The target is a bacterial MoaD/ThiS family protein.

Target sequence: MSVSIHIPTALRPYADRQATVEAEGGDVAELLQHLVQSHPQLRPHLFTADGQLRSFVNVYVNDEDIRYTGSERTPVKPSDTLSIIPSIAGGCCAGRCCGSHRL

Starting minibinder: SPEMREQLLFLRNNLVALRANALNAGASKEVLDKVQELIDIVDEALRNGMTEAIRTKIRAQADRVKEAFKKEPHPKDIADRFDFLYIHAQALAN

Computed backbone of the complex, before any changes:
């Protein structure tokens, strides 16, 4: 079963210029691993050398931040859309990121 | 090309934000100046297009910034964001 992953504009050169890529997996961790196996140039942009998702790379399932829904264990189904949004500028308020981007 | 311009704008804007965050965190003048020099080269690319000469300048200056970052401690958050931008810059200049 494949799930649609929306690729942000900044990362599209590493996903064959696609705005959306299909990946297989039952949860977010499996989807991301499948994604970077299919597009190896995405791996260093999404993960640190230690293999951890970069802290400023936000992942959403149906516009909900997965940190709210169970992180990498968030289950997914074919009707879901996963979005990857790097927040590199760090538009944080008072020492934390302003979390108004549930979208 | 419009696609390259969009990627260069992304790189430029995030380098500007990185420099501001690094300044606020107490980064050395060497680091801040080297980041500014990379921003200036990216601005040159936006004006003149991504020529081979400019590609070489971006690759070289990105490496200089990386070495300057290594010489002193930085908050992990800033270091990780720079690492992302370094990889992006090298890939665009490839």
């Amino acid at each position: 079963m494949s799930v649609s992953i929306h690729i942000p504009t900044a990362l599209r050169p590493y996903a064959d210029r696609q705005a959306t890529v299909e990946a297989e997996g039952g949860d977010v961790a499996e989807l991301l691993q499948h994604l970077v196996q299919s597009h190896p140039q995405l791996r260093p942009h999404l993960f640190t050398a230690d293999g951890q998702l970069r802290s400023f790379v936000n992942v959403y399932v149906n516009d909900e931040d997965i940190r709210y829904t169970g992180s990498e264990r968030t289950p997914v189904k074919p009707s879901d859309t996963l979005s990857i949004i790097p927040s590199i500028a760090g538009g944080c308020c008072a020492g934390r990121c302003c979390g108004s981007h549930r979208l | 090309s419009p696609e390259m311009r969009e990627q260069l704008l992304f790189l430029r804007n995030n380098l500007v934000a990185l420099r501001a965050n690094a300044l606020n965190a107490g980064a050395s003048k060497e680091v801040l100046d080297k980041v500014q020099e990379l921003i200036d080269i990216v601005d040159e690319a936006l004006r003149n297009g991504m020529t081979e000469a400019i590609r070489t300048k971006i690759r070289a200056q990105a490496d200089r910034v990386k070495e300057a970052f290594k010489k002193e401690p930085h908050p992990k958050d800033i270091a990780d964001r720079f690492d992302f931008l370094y990889i992006h810059a090298q890939a665009l200049a490839n």

All structures here are computed, and each reported effect rests on a model's assessment of the interface rather than on a measurement.

The first design makes the binder edits D83Y and H88F in helix 4. D83 forms a salt bridge with target R54, while H88 rests against target Y14 and hydrogen-bonds to it. Following these edits, the binder is predicted to bind more weakly. The model cannot place it reliably, so the new contacts are unknown. Losing either polar interaction could be responsible. The starting binder remains the parent, the best design so far and the one that receives the next edits.

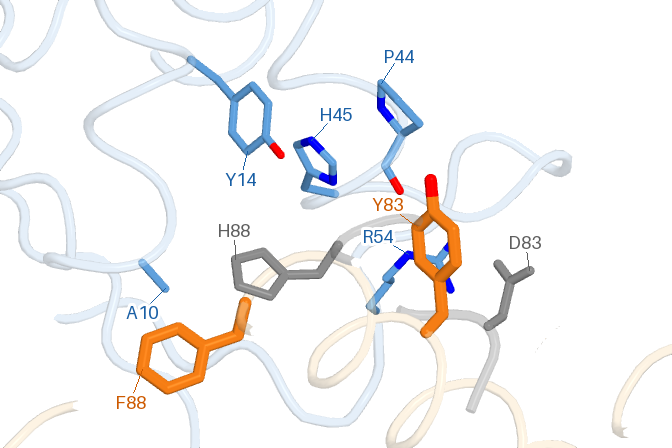
D83Y and H88F near target Y14, H45 and R54, with old side chains gray, new ones orange and target residues blue. The close-ups each come from a single predicted structure, whose polar contacts are dashed; only those that persist from model to model count as bonds in the text.

A17L enlarges a helix 1 alanine that touches target A89. No effect on affinity is expected. The pose is uncertain, leaving it unclear whether leucine finds anything more to touch, and the parent stays.

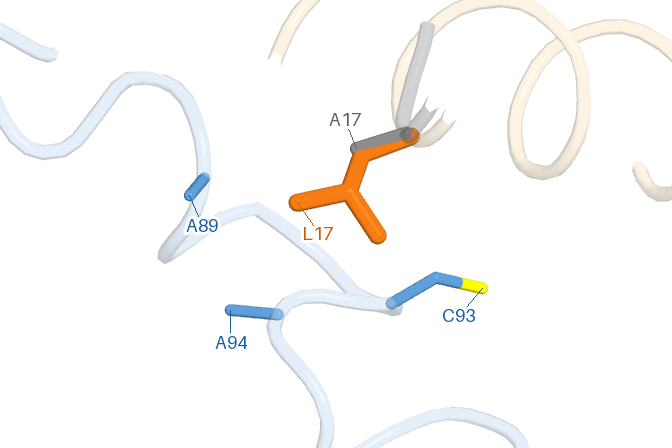
A17L beside target A89, C93 and A94.

Next come F10Y and D80Y. Binder F10, in helix 1, lies against target A10 and I88, while D80, in helix 4, only grazes target R54 and F56. The pair is predicted to be unfavorable for binding and is dropped. No dependable pose emerges. A hydroxyl might suit F10's nonpolar surroundings poorly, or removing an acid near R54 might be costly.

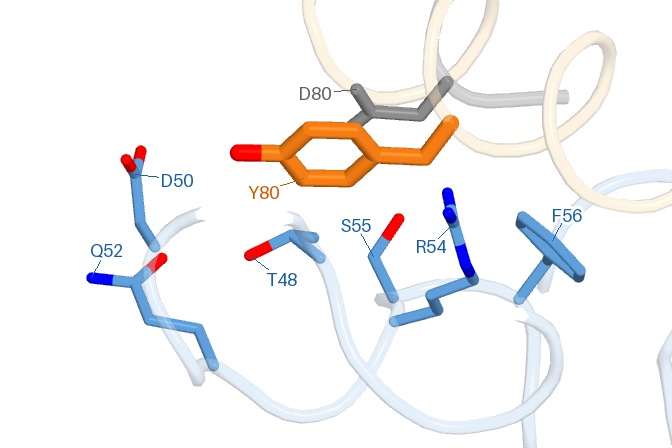
D80Y near target R54, S55 and F56.

I87Y and H88F edit neighbors in helix 4. Binder I87 touches target P44 and H45, and H88 hydrogen-bonds to target Y14. In the model, this variant looks like neither a better nor a worse binder than the parent, which stays. Y87 keeps P44 but loses H45, whereas F88 contacts Y14 and H45 without the hydrogen bond. In helix 1, E6 loses target T9, and Q7 moves its hydrogen bond from the backbone of T9 to that of target A10. Gains and losses may cancel.

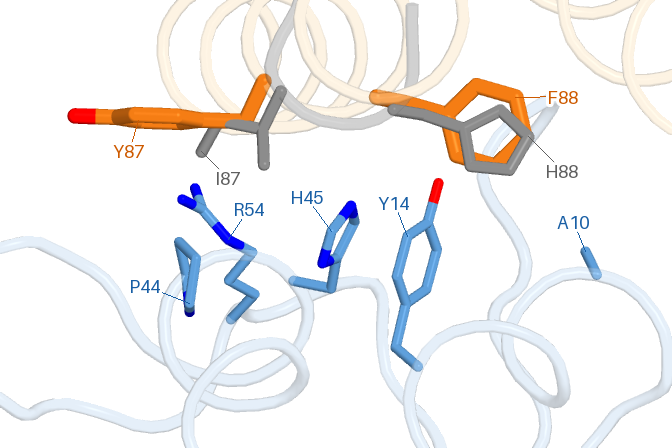
I87Y and H88F near target Y14, P44 and H45.

E3D and N21I both fall in helix 1. Binder E3 forms a salt bridge with target R17, and N21 hydrogen-bonds to the backbone of target A89. Following these edits, the binder is predicted to bind more strongly, and it becomes the parent. The shorter D3 hardly reaches R17, while I21 rests against A89. A hydrophobic side chain plausibly suits that small nonpolar residue, although neither edit is tested alone.

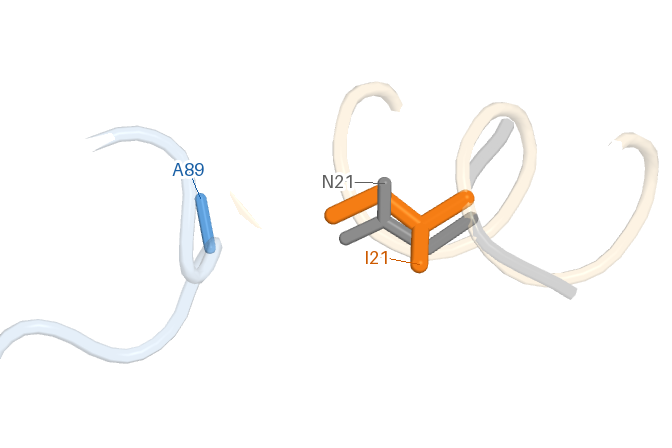
N21I beside target A89.

The next design combines F10E and R81L. Binder F10 touches target A10 and I88. R81, in helix 4, lies along target F56 and I88 and hydrogen-bonds to the I88 backbone. The expected effect on affinity is strongly detrimental, so both are discarded. The pose is unresolved, but glutamate would bring charge to a nonpolar patch, and leucine cannot supply arginine's hydrogen bond.

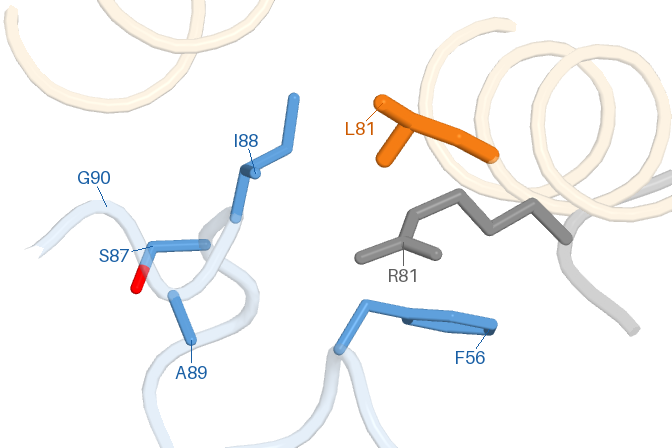
R81L near target F56, S87 and I88.

F10H and A91F change the binder ring that meets target A10 and I88 and the helix 4 alanine that meets target Y14. Together they are predicted to be very unfavorable for binding, and the parent is unchanged. With no trustworthy pose, the cause is open: histidine may be too polar, or phenylalanine too bulky.

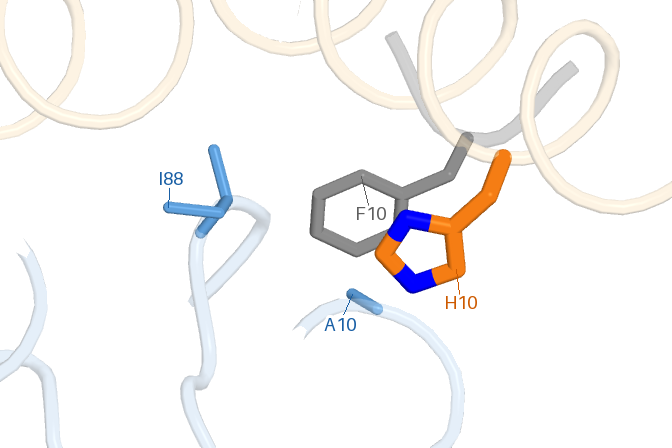
F10H near target A10 and I88.

H88F now appears alone, replacing the histidine that touches and hydrogen-bonds to target Y14. The variant looks like a better binder than the parent in the model, and takes its place. F88 contacts target A10, L11, Y14 and H45. Around it, binder F10 shifts from target I88 to P86, F84 loses target L11, and Q7's hydrogen bond moves from target T9 to A10. Filling this largely nonpolar pocket seems worth more than histidine's hydrogen bond. The earlier partners, D83Y and I87Y, may have masked that benefit, though their parent was different.

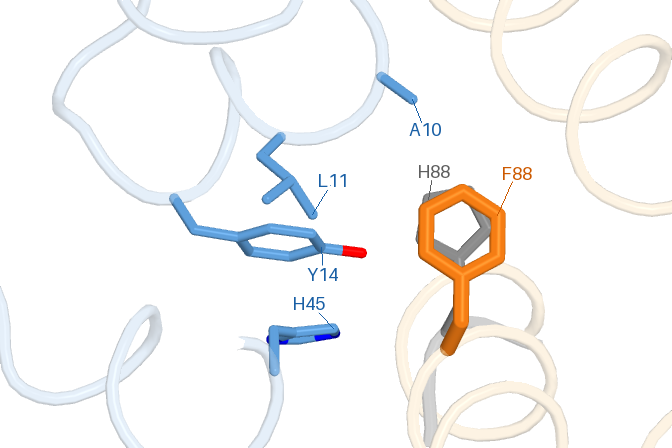
H88F among target A10, L11, Y14 and H45.

I21D replaces a binder isoleucine that, in this parent, only brushes target I88 and A89. Following the edit, the binder is predicted to bind much more weakly, so I21 stays. D21 makes no lasting contact with the target. So small a loss of contact hardly explains the drop; a charge may be unwelcome beside these nonpolar residues.

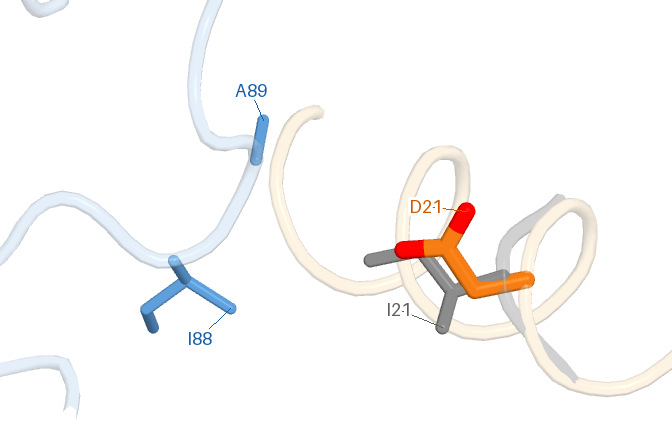
I21D near target I88 and A89.

R81W and A91V both add bulk to helix 4. R81 lies along target F56 and I88, bonding to the latter's backbone, and A91 touches target Y14. The computed effect on affinity is strongly detrimental, and neither edit is kept. The model settles on no reliable pose. Rigid tryptophan may fit poorly where a flexible chain lay, and branched valine may crowd Y14.

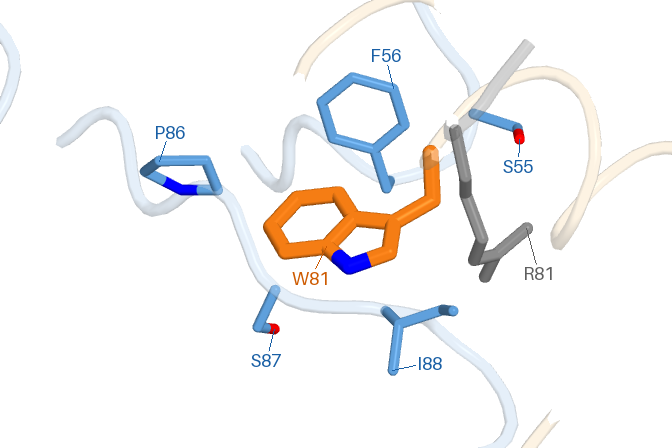
R81W near target F56, S87 and I88.

Q7M and R81G each replace a residue that bonds to the target's backbone: Q7 at A10, while also touching P13, and R81 at I88, while also touching F56. The pair is predicted to be unfavorable for binding and is set aside. M7 touches target A10, P13 and Y14, but G81 scarcely reaches F56 or I88. Binder N14, A17 and L85 gain contact with target I88 as F84 loses it. This rearrangement apparently cannot replace the lost hydrogen bonds, and glycine may also loosen the helix.

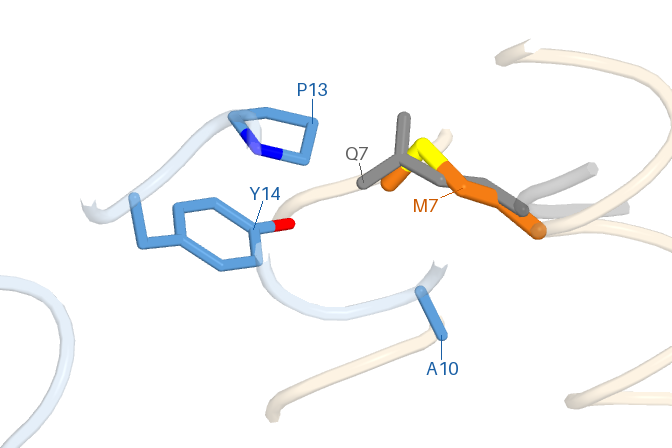
Q7M near target A10, P13 and Y14.

Another design pairs R81K with L92A. R81 holds target F56 and I88, whereas binder L92, near the end of helix 4, only skims target Y14. In the model, this variant looks like a better binder and becomes the parent. K81 preserves arginine's contacts, including the backbone hydrogen bond, A92 remains marginal, and Q7 loses some contact with target A10. These contacts do not explain the gain.

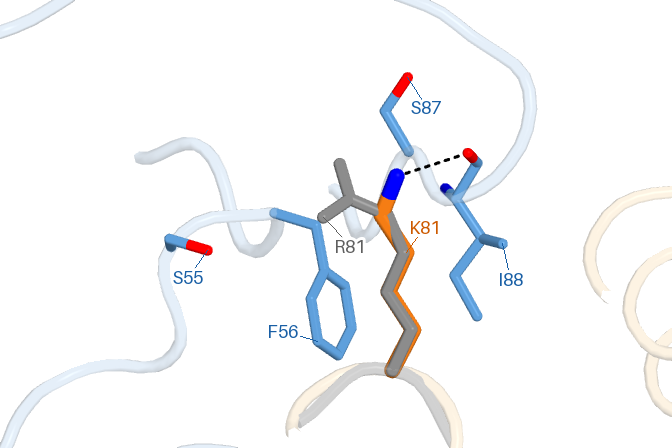
R81K near target F56 and I88.

D80Q and A91N follow. In this parent, binder D80 touches target R54 and F56, and engages R54 through both a salt bridge and a backbone hydrogen bond. A91 touches target Y14. Following these edits, the binder is predicted to bind much more weakly, and the parent stays. Q80 trades its contacts for a hydrogen bond to target S55, N91 still meets Y14, and binder I87 loses target H45. Releasing R54 is a likely cost, though N91 may contribute.

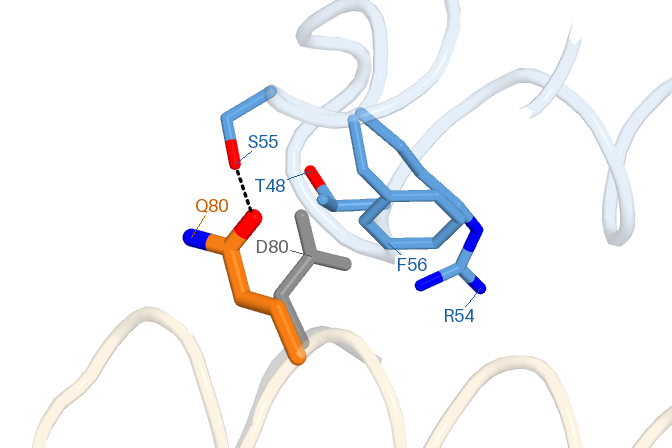
D80Q near target R54, S55 and F56.

D80N alone removes the charge of the aspartate paired with target R54 while keeping nearly the same shape. The expected effect on affinity is strongly detrimental, so D80 is retained. N80 still hydrogen-bonds to R54 and touches target F56, but the salt bridge is gone. This close comparison suggests that the negative charge itself matters.

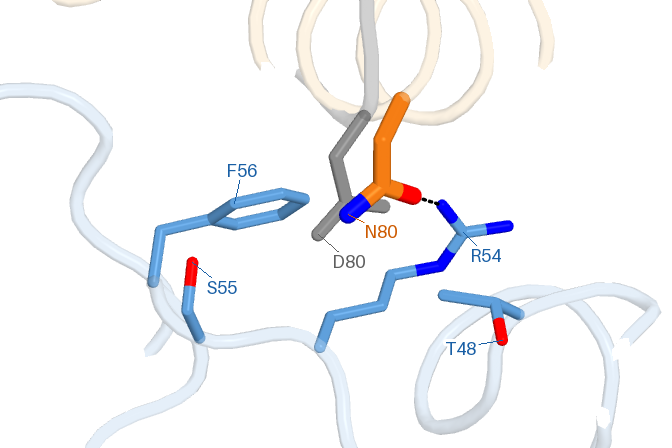
D80N near target R54 and F56.

A22L and A91S edit a helix 1 alanine with no persistent target contact and the helix 4 alanine against target Y14. The pair is predicted to be favorable for binding and is carried forward. L22 stays clear of the target, S91 still touches Y14, and binder Q7 regains contact with target A10. Serine's small size may suit this spot, but the contacts neither explain the gain nor assign it to one edit.

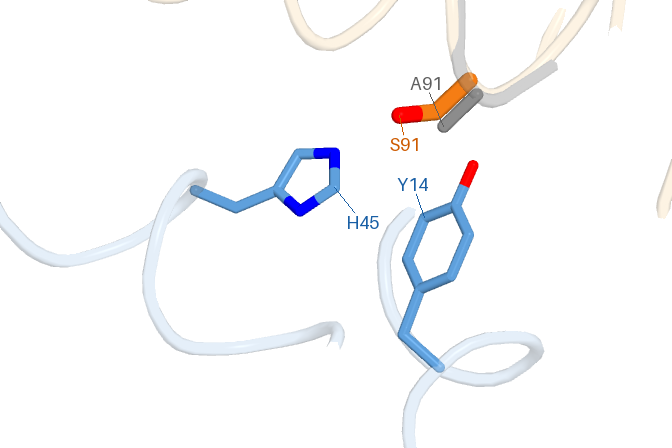
A91S near target Y14 and H45.

K81M replaces the lysine that lies along target F56 and I88 and hydrogen-bonds to the I88 backbone. The modelled variant looks like a worse binder than the parent and is dropped. M81 keeps both nonpolar contacts but loses the hydrogen bond, suggesting that this position needs a charged, hydrogen-donating tip as well as a long stem.

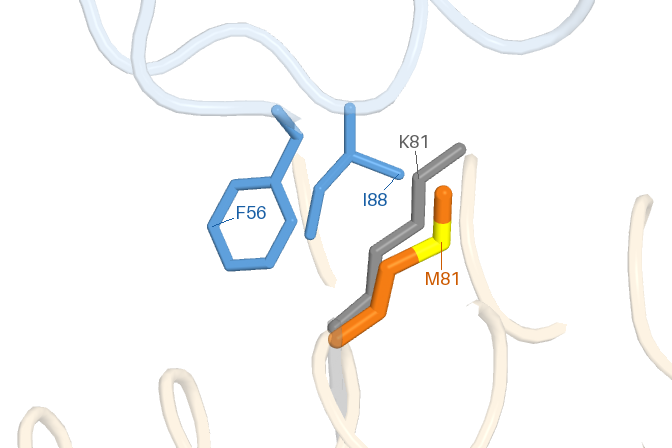
K81M near target F56 and I88.

K81R and F88H restore starting residues. Binder K81 engages target F56 and I88, while F88 sits against target A10, L11 and H45. Following these edits, the binder is predicted to bind much more weakly, and the parent stays. R81 reproduces lysine's contacts, but H88 keeps only A10. Binder Q7 loses target A10, and A17 loses target A89. The poorly filled pocket is the likelier cause, in line with H88F alone.

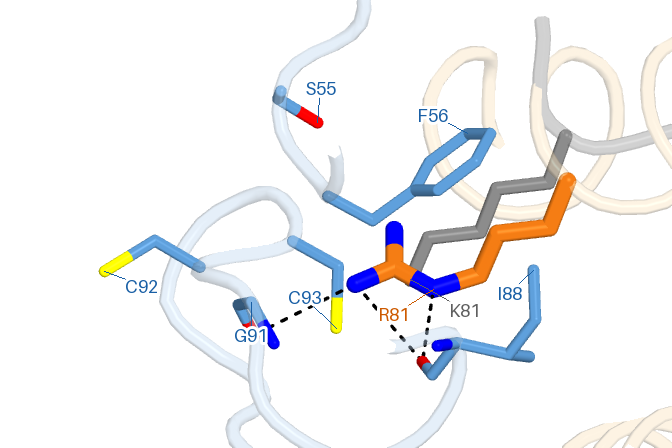
K81R near target F56 and I88.

E6D and D80R shorten the helix 1 glutamate touching target T9 and reverse the charge paired with target R54. The computed effect on affinity is strongly detrimental, and both are discarded. The pose is uncertain, but repulsion between R80 and R54 would fit the D80N result. The part played by E6D is unknown.

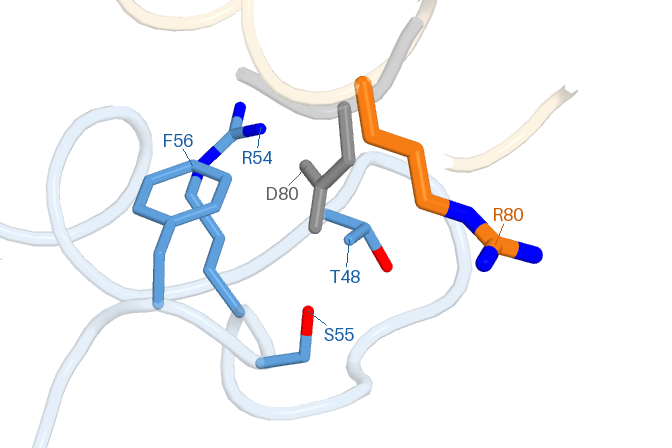
D80R near target R54, S55 and F56.

The best design overall carries E3D, N21I, A22L, R81K, H88F, A91S and L92A. It is predicted to bind far better than the starting binder, with a confidently modelled interface.

Final sequence: SPDMREQLLFLRNNLVALRAILLNAGASKEVLDKVQELIDIVDEALRNGMTEAIRTKIRAQADRVKEAFKKEPHPKDIADKFDFLYIFAQSAAN

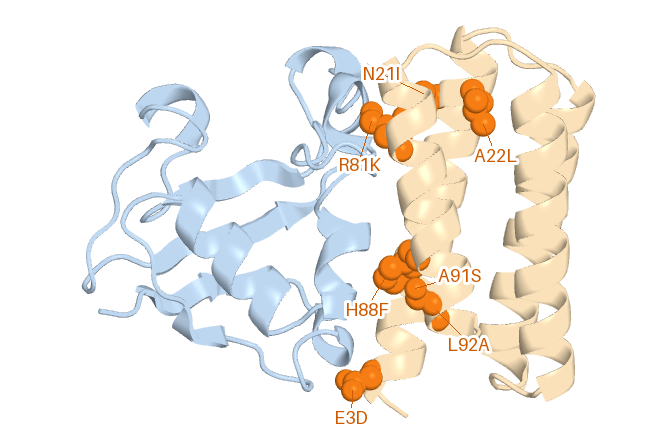
The final complex, with the target pale blue, the binder pale orange and side chains that differ from the start as orange spheres.

The predictions favor a binder that meets this target with helices 1 and 4. Single edits give the clearest guidance: an acid at binder position 80 for target R54, a long basic side chain at 81 to lie along target F56 and bond to the I88 backbone, and phenylalanine at 88 against target A10, L11 and H45. Position 21, beside target I88 and A89, favors isoleucine over aspartate.

Combined edits more tentatively support keeping binder F10 against target A10 and P86, Q7 bonded to the A10 backbone, D83 paired with target R54, and a small residue at 91 beside target Y14. In the final model, binder D3 also forms a salt bridge with target R17, I87 covers target P44 and H45, and the never-edited F84 touches target H45, R54 and F56. The predictions argue against neutralizing or reversing the acids facing R54, removing the hydrogen-bond donor at 81, placing polar or charged groups at 10, putting an acid at 21, and adding bulk at 91.